Student: The target is a non-heme iron oxygenase ferredoxin subunit from a Chloroflexaceae bacterium: MSPVRVASVADVPEGSAHTVEVNGHTIVIVHAGGAFYALDNTCSHADASLGEGEVDSDEMTIECPLHGSLFSLETGKPRTLPAYEPVATYPVTIENGELFVEYSD

The starting binder is a nanobody: EVQLVESGGGLVEAGGSLRLSCVASGLTDGLSVMAWFRQVPGQEREFVSHIIWSVGYPYYADSVKGRFTISRDNAKNAMYLQMNELKPDDTAVYYCAAVRVVSGRIGLAEVYDFWGQGTQVTVSS

Where do they meet?

Tutor: The binder's CDR2 covers target Val9, Ala10, Pro13 and the region around Gly34. CDR3 runs along the target's Val92 to Glu95 strand and reaches Tyr37 and Glu74. Numbering is sequential along each chain, not an antibody scheme. All structures and effects on binding here are computed predictions, not measurements.

Student: Are the binder substitutions Y57F and Y59D worth making?

Tutor: Probably not; binding is predicted to fall. Binder Tyr57 hydrogen-bonds to target Ala10's backbone, while binder Tyr59 lies against target Glu14, Gly33 and Gly34. The variant cannot be placed reliably, so its contacts are unknown.

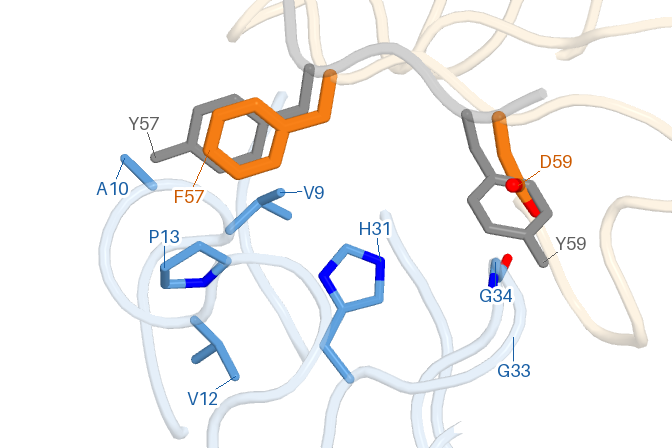
Y57F and Y59D, with old side chains gray, new ones orange, and target residues including Val9, Ala10 and Gly34 blue. The close-ups each come from a single predicted structure, whose polar contacts are dashed; some don't hold up in repeat predictions, and the text doesn't count them.

Student: What does S103Y do to affinity?

Tutor: Predicted affinity holds steady. The ring rests on target Thr93, which serine only grazes, but binder Gly104 loses its backbone hydrogen bonds to target Phe36 and Val92. These changes may cancel, and the baseline, our best design so far, stays.

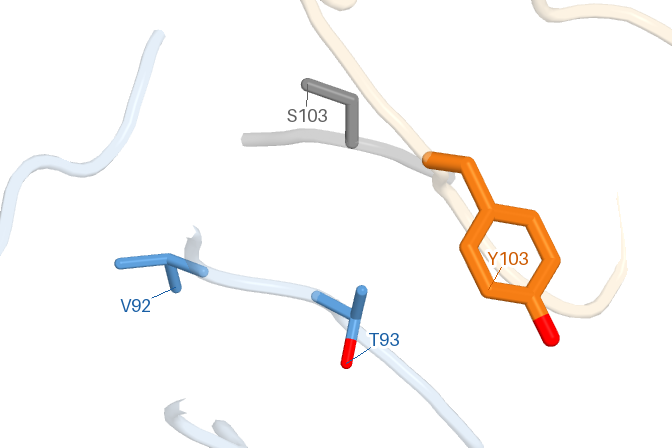
S103Y beside target Val92 and Thr93.

Student: Is binding preserved, improved or reduced following G30H?

Tutor: Preserved, by prediction. Histidine adds a hydrogen bond to target Asn96, perhaps only replacing one with water. It is not kept.

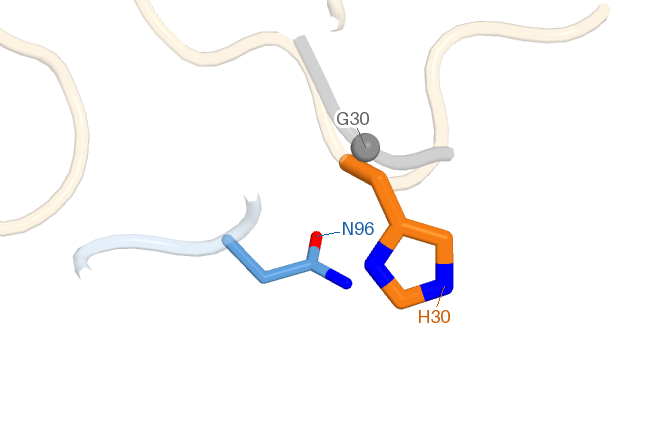
G30H beside target Asn96.

Student: What happens if we go with Y59Q?

Tutor: Predicted binding weakens, and no dependable pose emerges. Target Gly33 and Gly34 lack side chains, so their exposed backbone plausibly suits a flat ring better than a flexible amide.

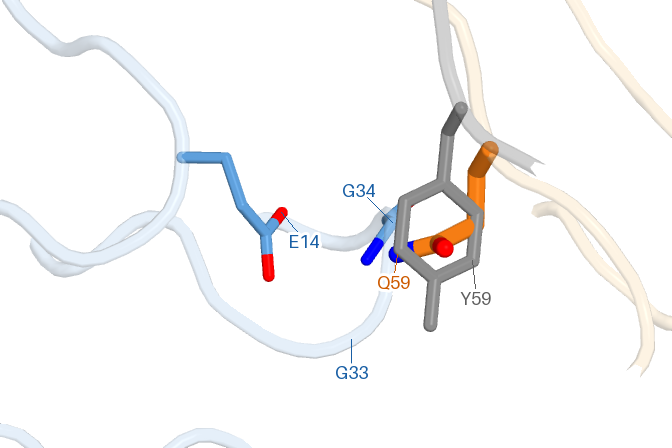
Y59Q near target Glu14, Gly33 and Gly34.

Student: Is Y57H with I106L predicted to bind better?

Tutor: No, worse. Histidine gives up tyrosine's hold on target Val9, Ala10 and Pro13, and leucine loses isoleucine's contact with target Ile94. Binder Gly104's backbone bonds also go. Either substitution could be responsible.

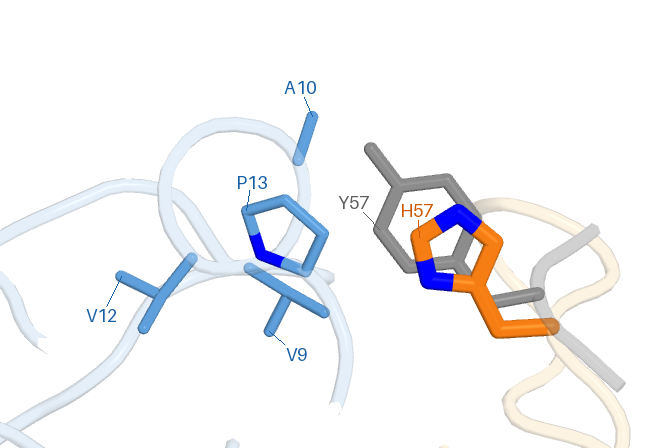
Y57H near target Val9, Ala10 and Pro13.

Student: Does Y57R with R100I favor binding or disfavor it?

Tutor: The prediction strongly disfavors it. There is no trustworthy pose to inspect. A charge at binder position 57 may suit its nonpolar patch poorly, though replacing binder Arg100, which skims target Ile94 and Glu95, could contribute.

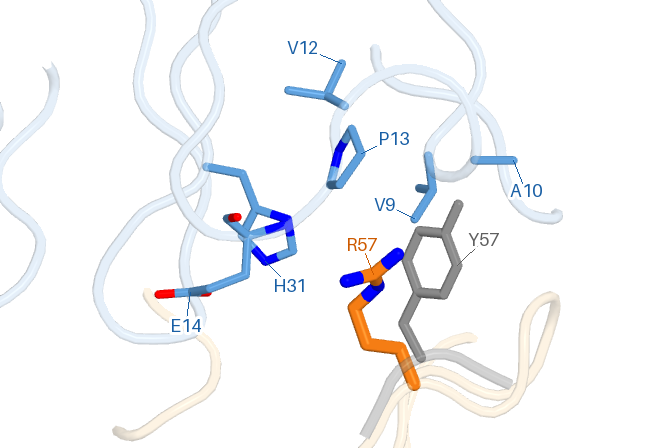
Y57R near target Val9, Pro13 and Glu14.

Student: Is Y57W with S103E worth it?

Tutor: Probably, yes; a gain is predicted. Tryptophan loses tyrosine's hydrogen bond but keeps its packing and extends to target Val12 and His31. Glutamate settles against target Thr93. Broader coverage may outweigh the bonds lost here and elsewhere, though neither substitution is isolated. Both enter the baseline.

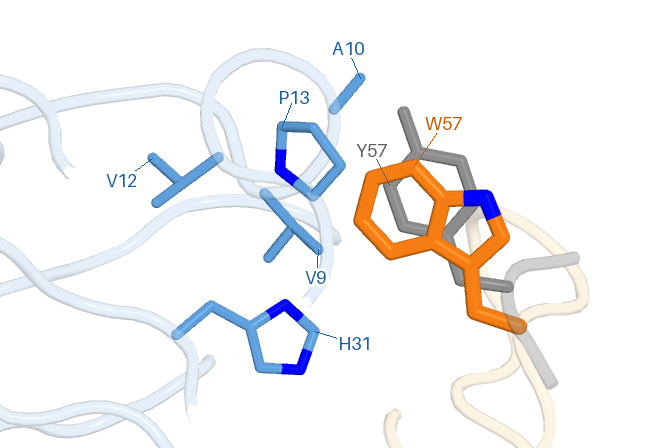
Y57W among target Val9, Ala10, Val12, Pro13 and His31.

Student: What does I106L alone do to affinity?

Tutor: Nothing meaningful is predicted. On this baseline, both isomers merely brush target Gly34, so there seems little to gain or lose. Isoleucine stays.

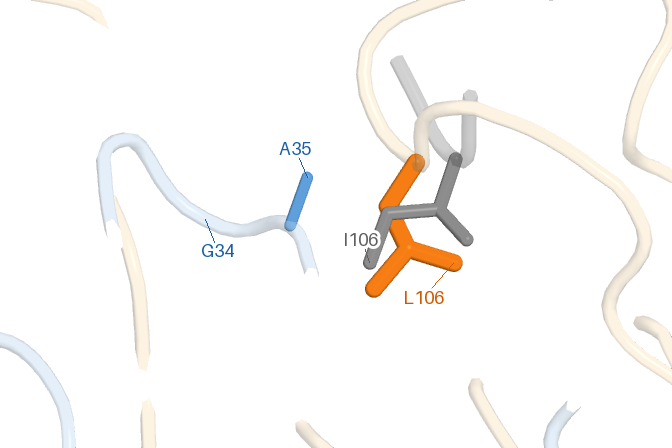
I106L near target Gly34 and Ala35.

Student: Do P58T, R100L and I106L together preserve, improve or reduce binding?

Tutor: They improve it, as modelled, and all join the baseline. Their own contacts don't explain why: binder position 58 remains off the target, while 100 and 106 remain marginal. Binder Arg105 gains packing on target Ala35 and Tyr37, suggesting an indirect effect.

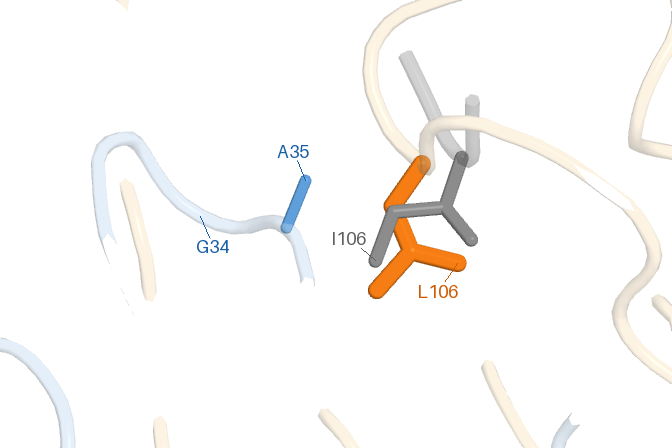
I106L beside target Gly34 and Ala35.

Student: What happens with D29S, W57L and E103S?

Tutor: Predicted binding gets much weaker, with no reliable placement. Losing tryptophan's broad contact is a plausible cause, but this step cannot separate it from the other substitutions.

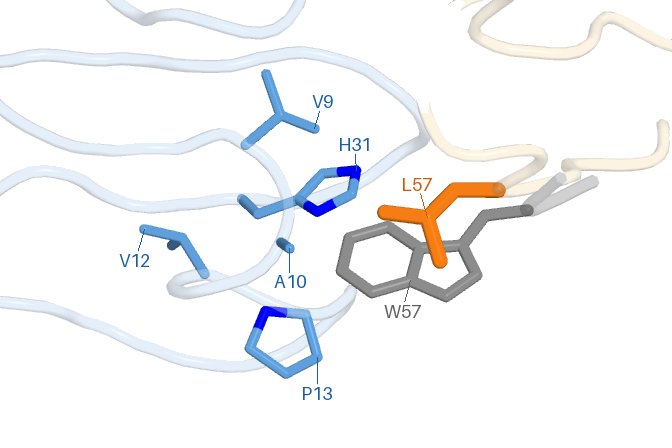
W57L near target Val9, Val12 and His31.

Student: Is V102A predicted to be the better binder?

Tutor: Yes, and it becomes the baseline. Alanine gives up valine's packing on target Ile94 but keeps the backbone hydrogen bond. Binder Gly104 now bonds to target Phe36 and Val92, and binder Leu106 meets target Ile94. A smaller side chain may let the loop seat more closely.

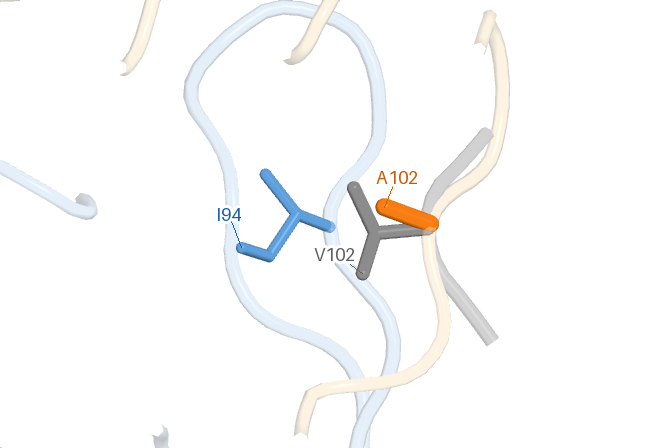
V102A beside target Ile94.

Student: Does Y59G favor binding or disfavor it?

Tutor: It is predicted to disfavor it heavily. The ring's contact with target Gly33 and Gly34 vanishes, along with binder His50's packing and binder Gly104's backbone bonds. The tyrosine may therefore steady the wider interface.

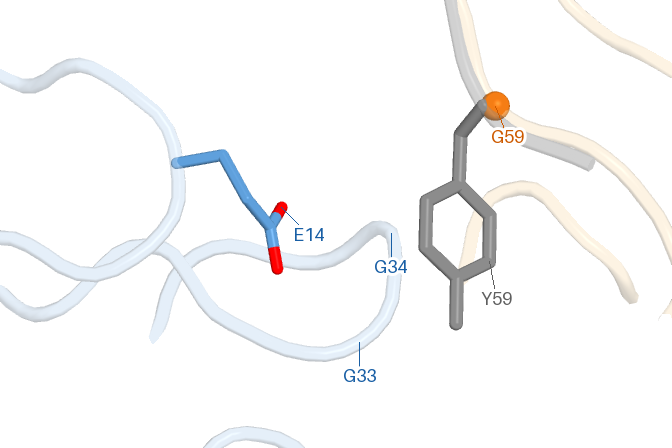
Y59G near target Glu14, Gly33 and Gly34.

Student: Would R105Y be worthwhile?

Tutor: Probably not; binding is expected to fall. Arginine lies against target Tyr37 and hydrogen-bonds to target Glu74's backbone, whereas tyrosine makes only glancing contacts. Arginine's reach and hydrogen-bond donors seem to suit this spot better.

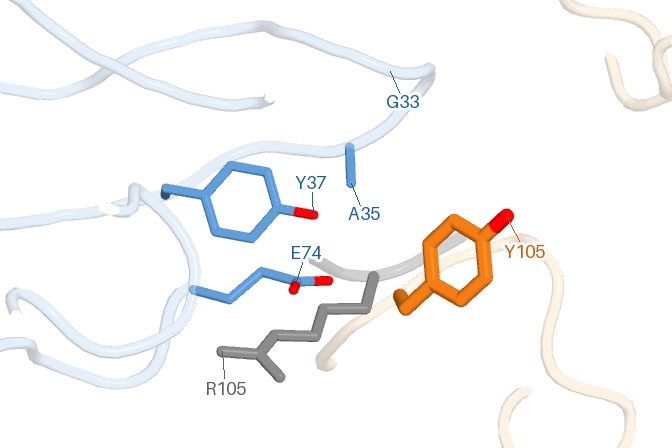
R105Y near target Ala35, Tyr37 and Glu74.

Student: What do S32R and S54E do to affinity?

Tutor: They sharply lower predicted affinity. Binder Ser32 sits lightly by target Ile94 to Asn96, and binder Ser54 by target Val9 and Gly97. Larger, charged replacements may crowd these edges, but the variant's pose is too uncertain to tell.

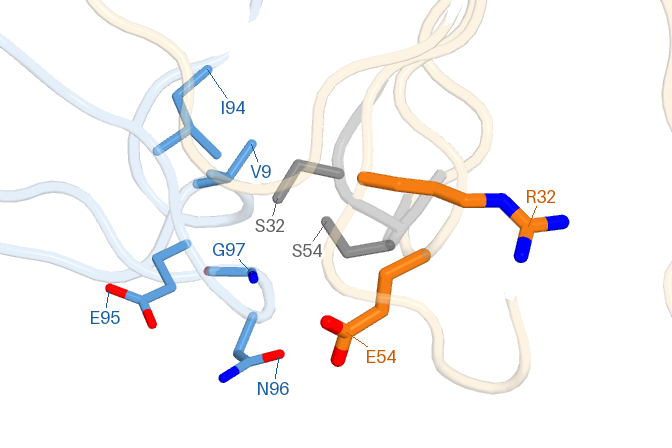
S32R and S54E laid onto the baseline's pose, near target Val9, Ile94, Asn96 and Gly97.

Student: Is binding preserved, improved or reduced following I52F, S54G and R105K?

Tutor: Greatly reduced, in the prediction. Phenylalanine reaches beyond target Phe36 to His31 and Ile94, while glycine loses serine's faint contacts. Lysine forms a salt bridge with target Glu74 but leaves Tyr37. New contacts evidently guarantee nothing, and the cause is unresolved.

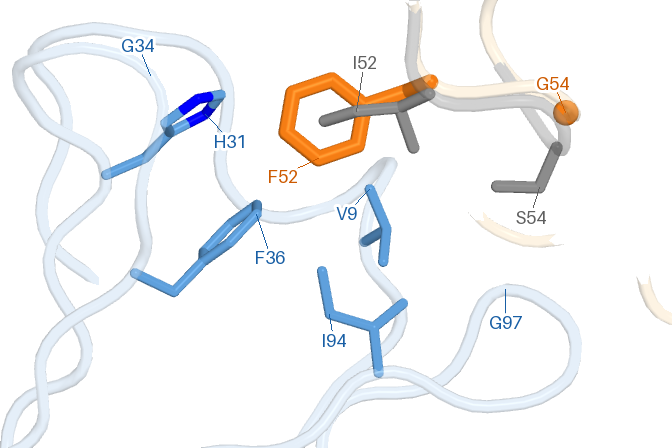
I52F and S54G near target Val9, His31, Phe36 and Ile94.

Student: What happens with W57F, A102L and E103G?

Tutor: Modelled binding becomes far weaker. Phenylalanine misses target Val12 and His31, leucine adds packing on target Ile94, and position 103 stays peripheral. Binder Gly104's backbone bonds disappear. Both the smaller ring and renewed bulk at 102 could matter.

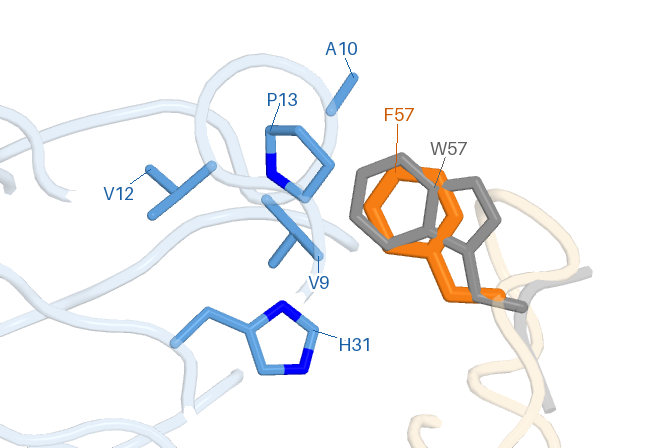
W57F among target Val9, Val12, Pro13 and His31.

Student: Is the variant with Y59N, A102V and G104R predicted to bind better?

Tutor: No, far worse, and it has no convincing pose. It removes the tyrosine ring, reverses a favorable substitution and adds bulk where the binder's backbone meets target Phe36 and Val92. Any of these might hurt.

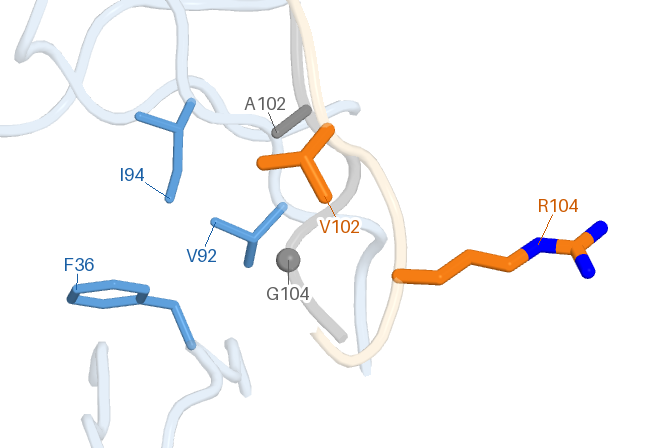
A102V and G104R near target Phe36, Val92 and Ile94.

Student: Do S32H, W57I and E103F favor binding or disfavor it?

Tutor: They strongly disfavor predicted binding. Of tryptophan's target contacts, isoleucine retains only Val9. Histidine just grazes target Asn96, and phenylalanine gains packing on target Thr93. Lost coverage at 57 is a likely contributor, though not isolated.

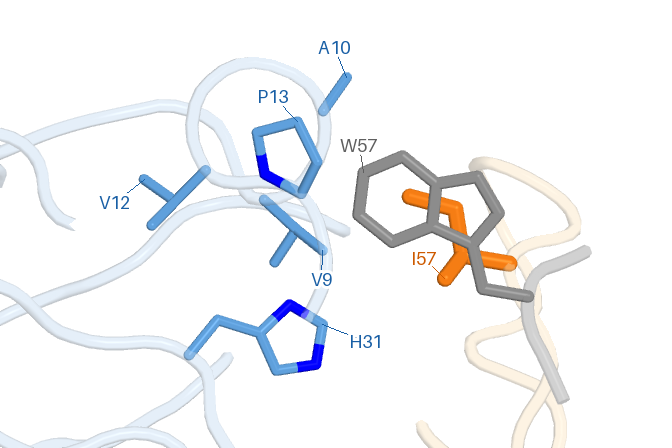
W57I near target Val9, Ala10 and His31.

Student: Which design comes out best overall?

Tutor: The one carrying Y57W, P58T, R100L, V102A, S103E and I106L, predicted to bind far better than the start, with a confidently modelled interface: EVQLVESGGGLVEAGGSLRLSCVASGLTDGLSVMAWFRQVPGQEREFVSHIIWSVGWTYYADSVKGRFTISRDNAKNAMYLQMNELKPDDTAVYYCAAVLVAEGRLGLAEVYDFWGQGTQVTVSS

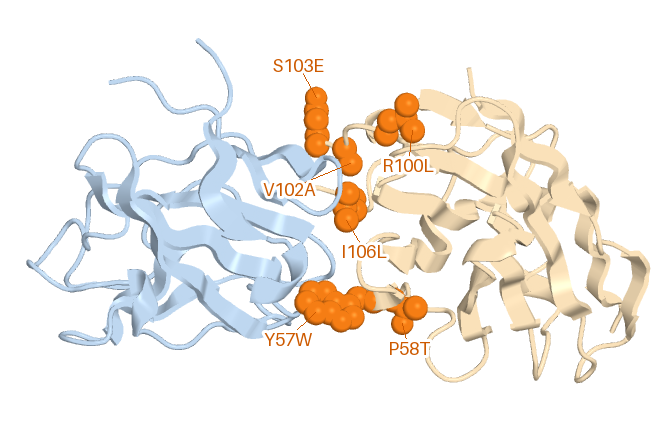
The final complex, with the target pale blue, the binder pale orange and side chains that differ from the start as orange spheres.

Student: So what does this target want from a binder?

Tutor: The predictions favor broad rings in CDR2: Trp57 across target Val9, Ala10, Val12, Pro13 and His31, and Tyr59 over target Gly33 and Gly34. The evidence for Tyr59 is cleaner, since position 57 never changes alone.

In CDR3, they favor small Ala102 and Gly104, whose backbones bond to target Ile94, Val92 and Phe36, with binder Arg105 reaching target Tyr37 and Glu74. Binder positions 30, 103 and 106 appear more tolerant.

They argue against shrinking the rings, enlarging 102 or replacing Arg105, and, less certainly, against bulky or charged side chains at binder positions 32, 54 and 104.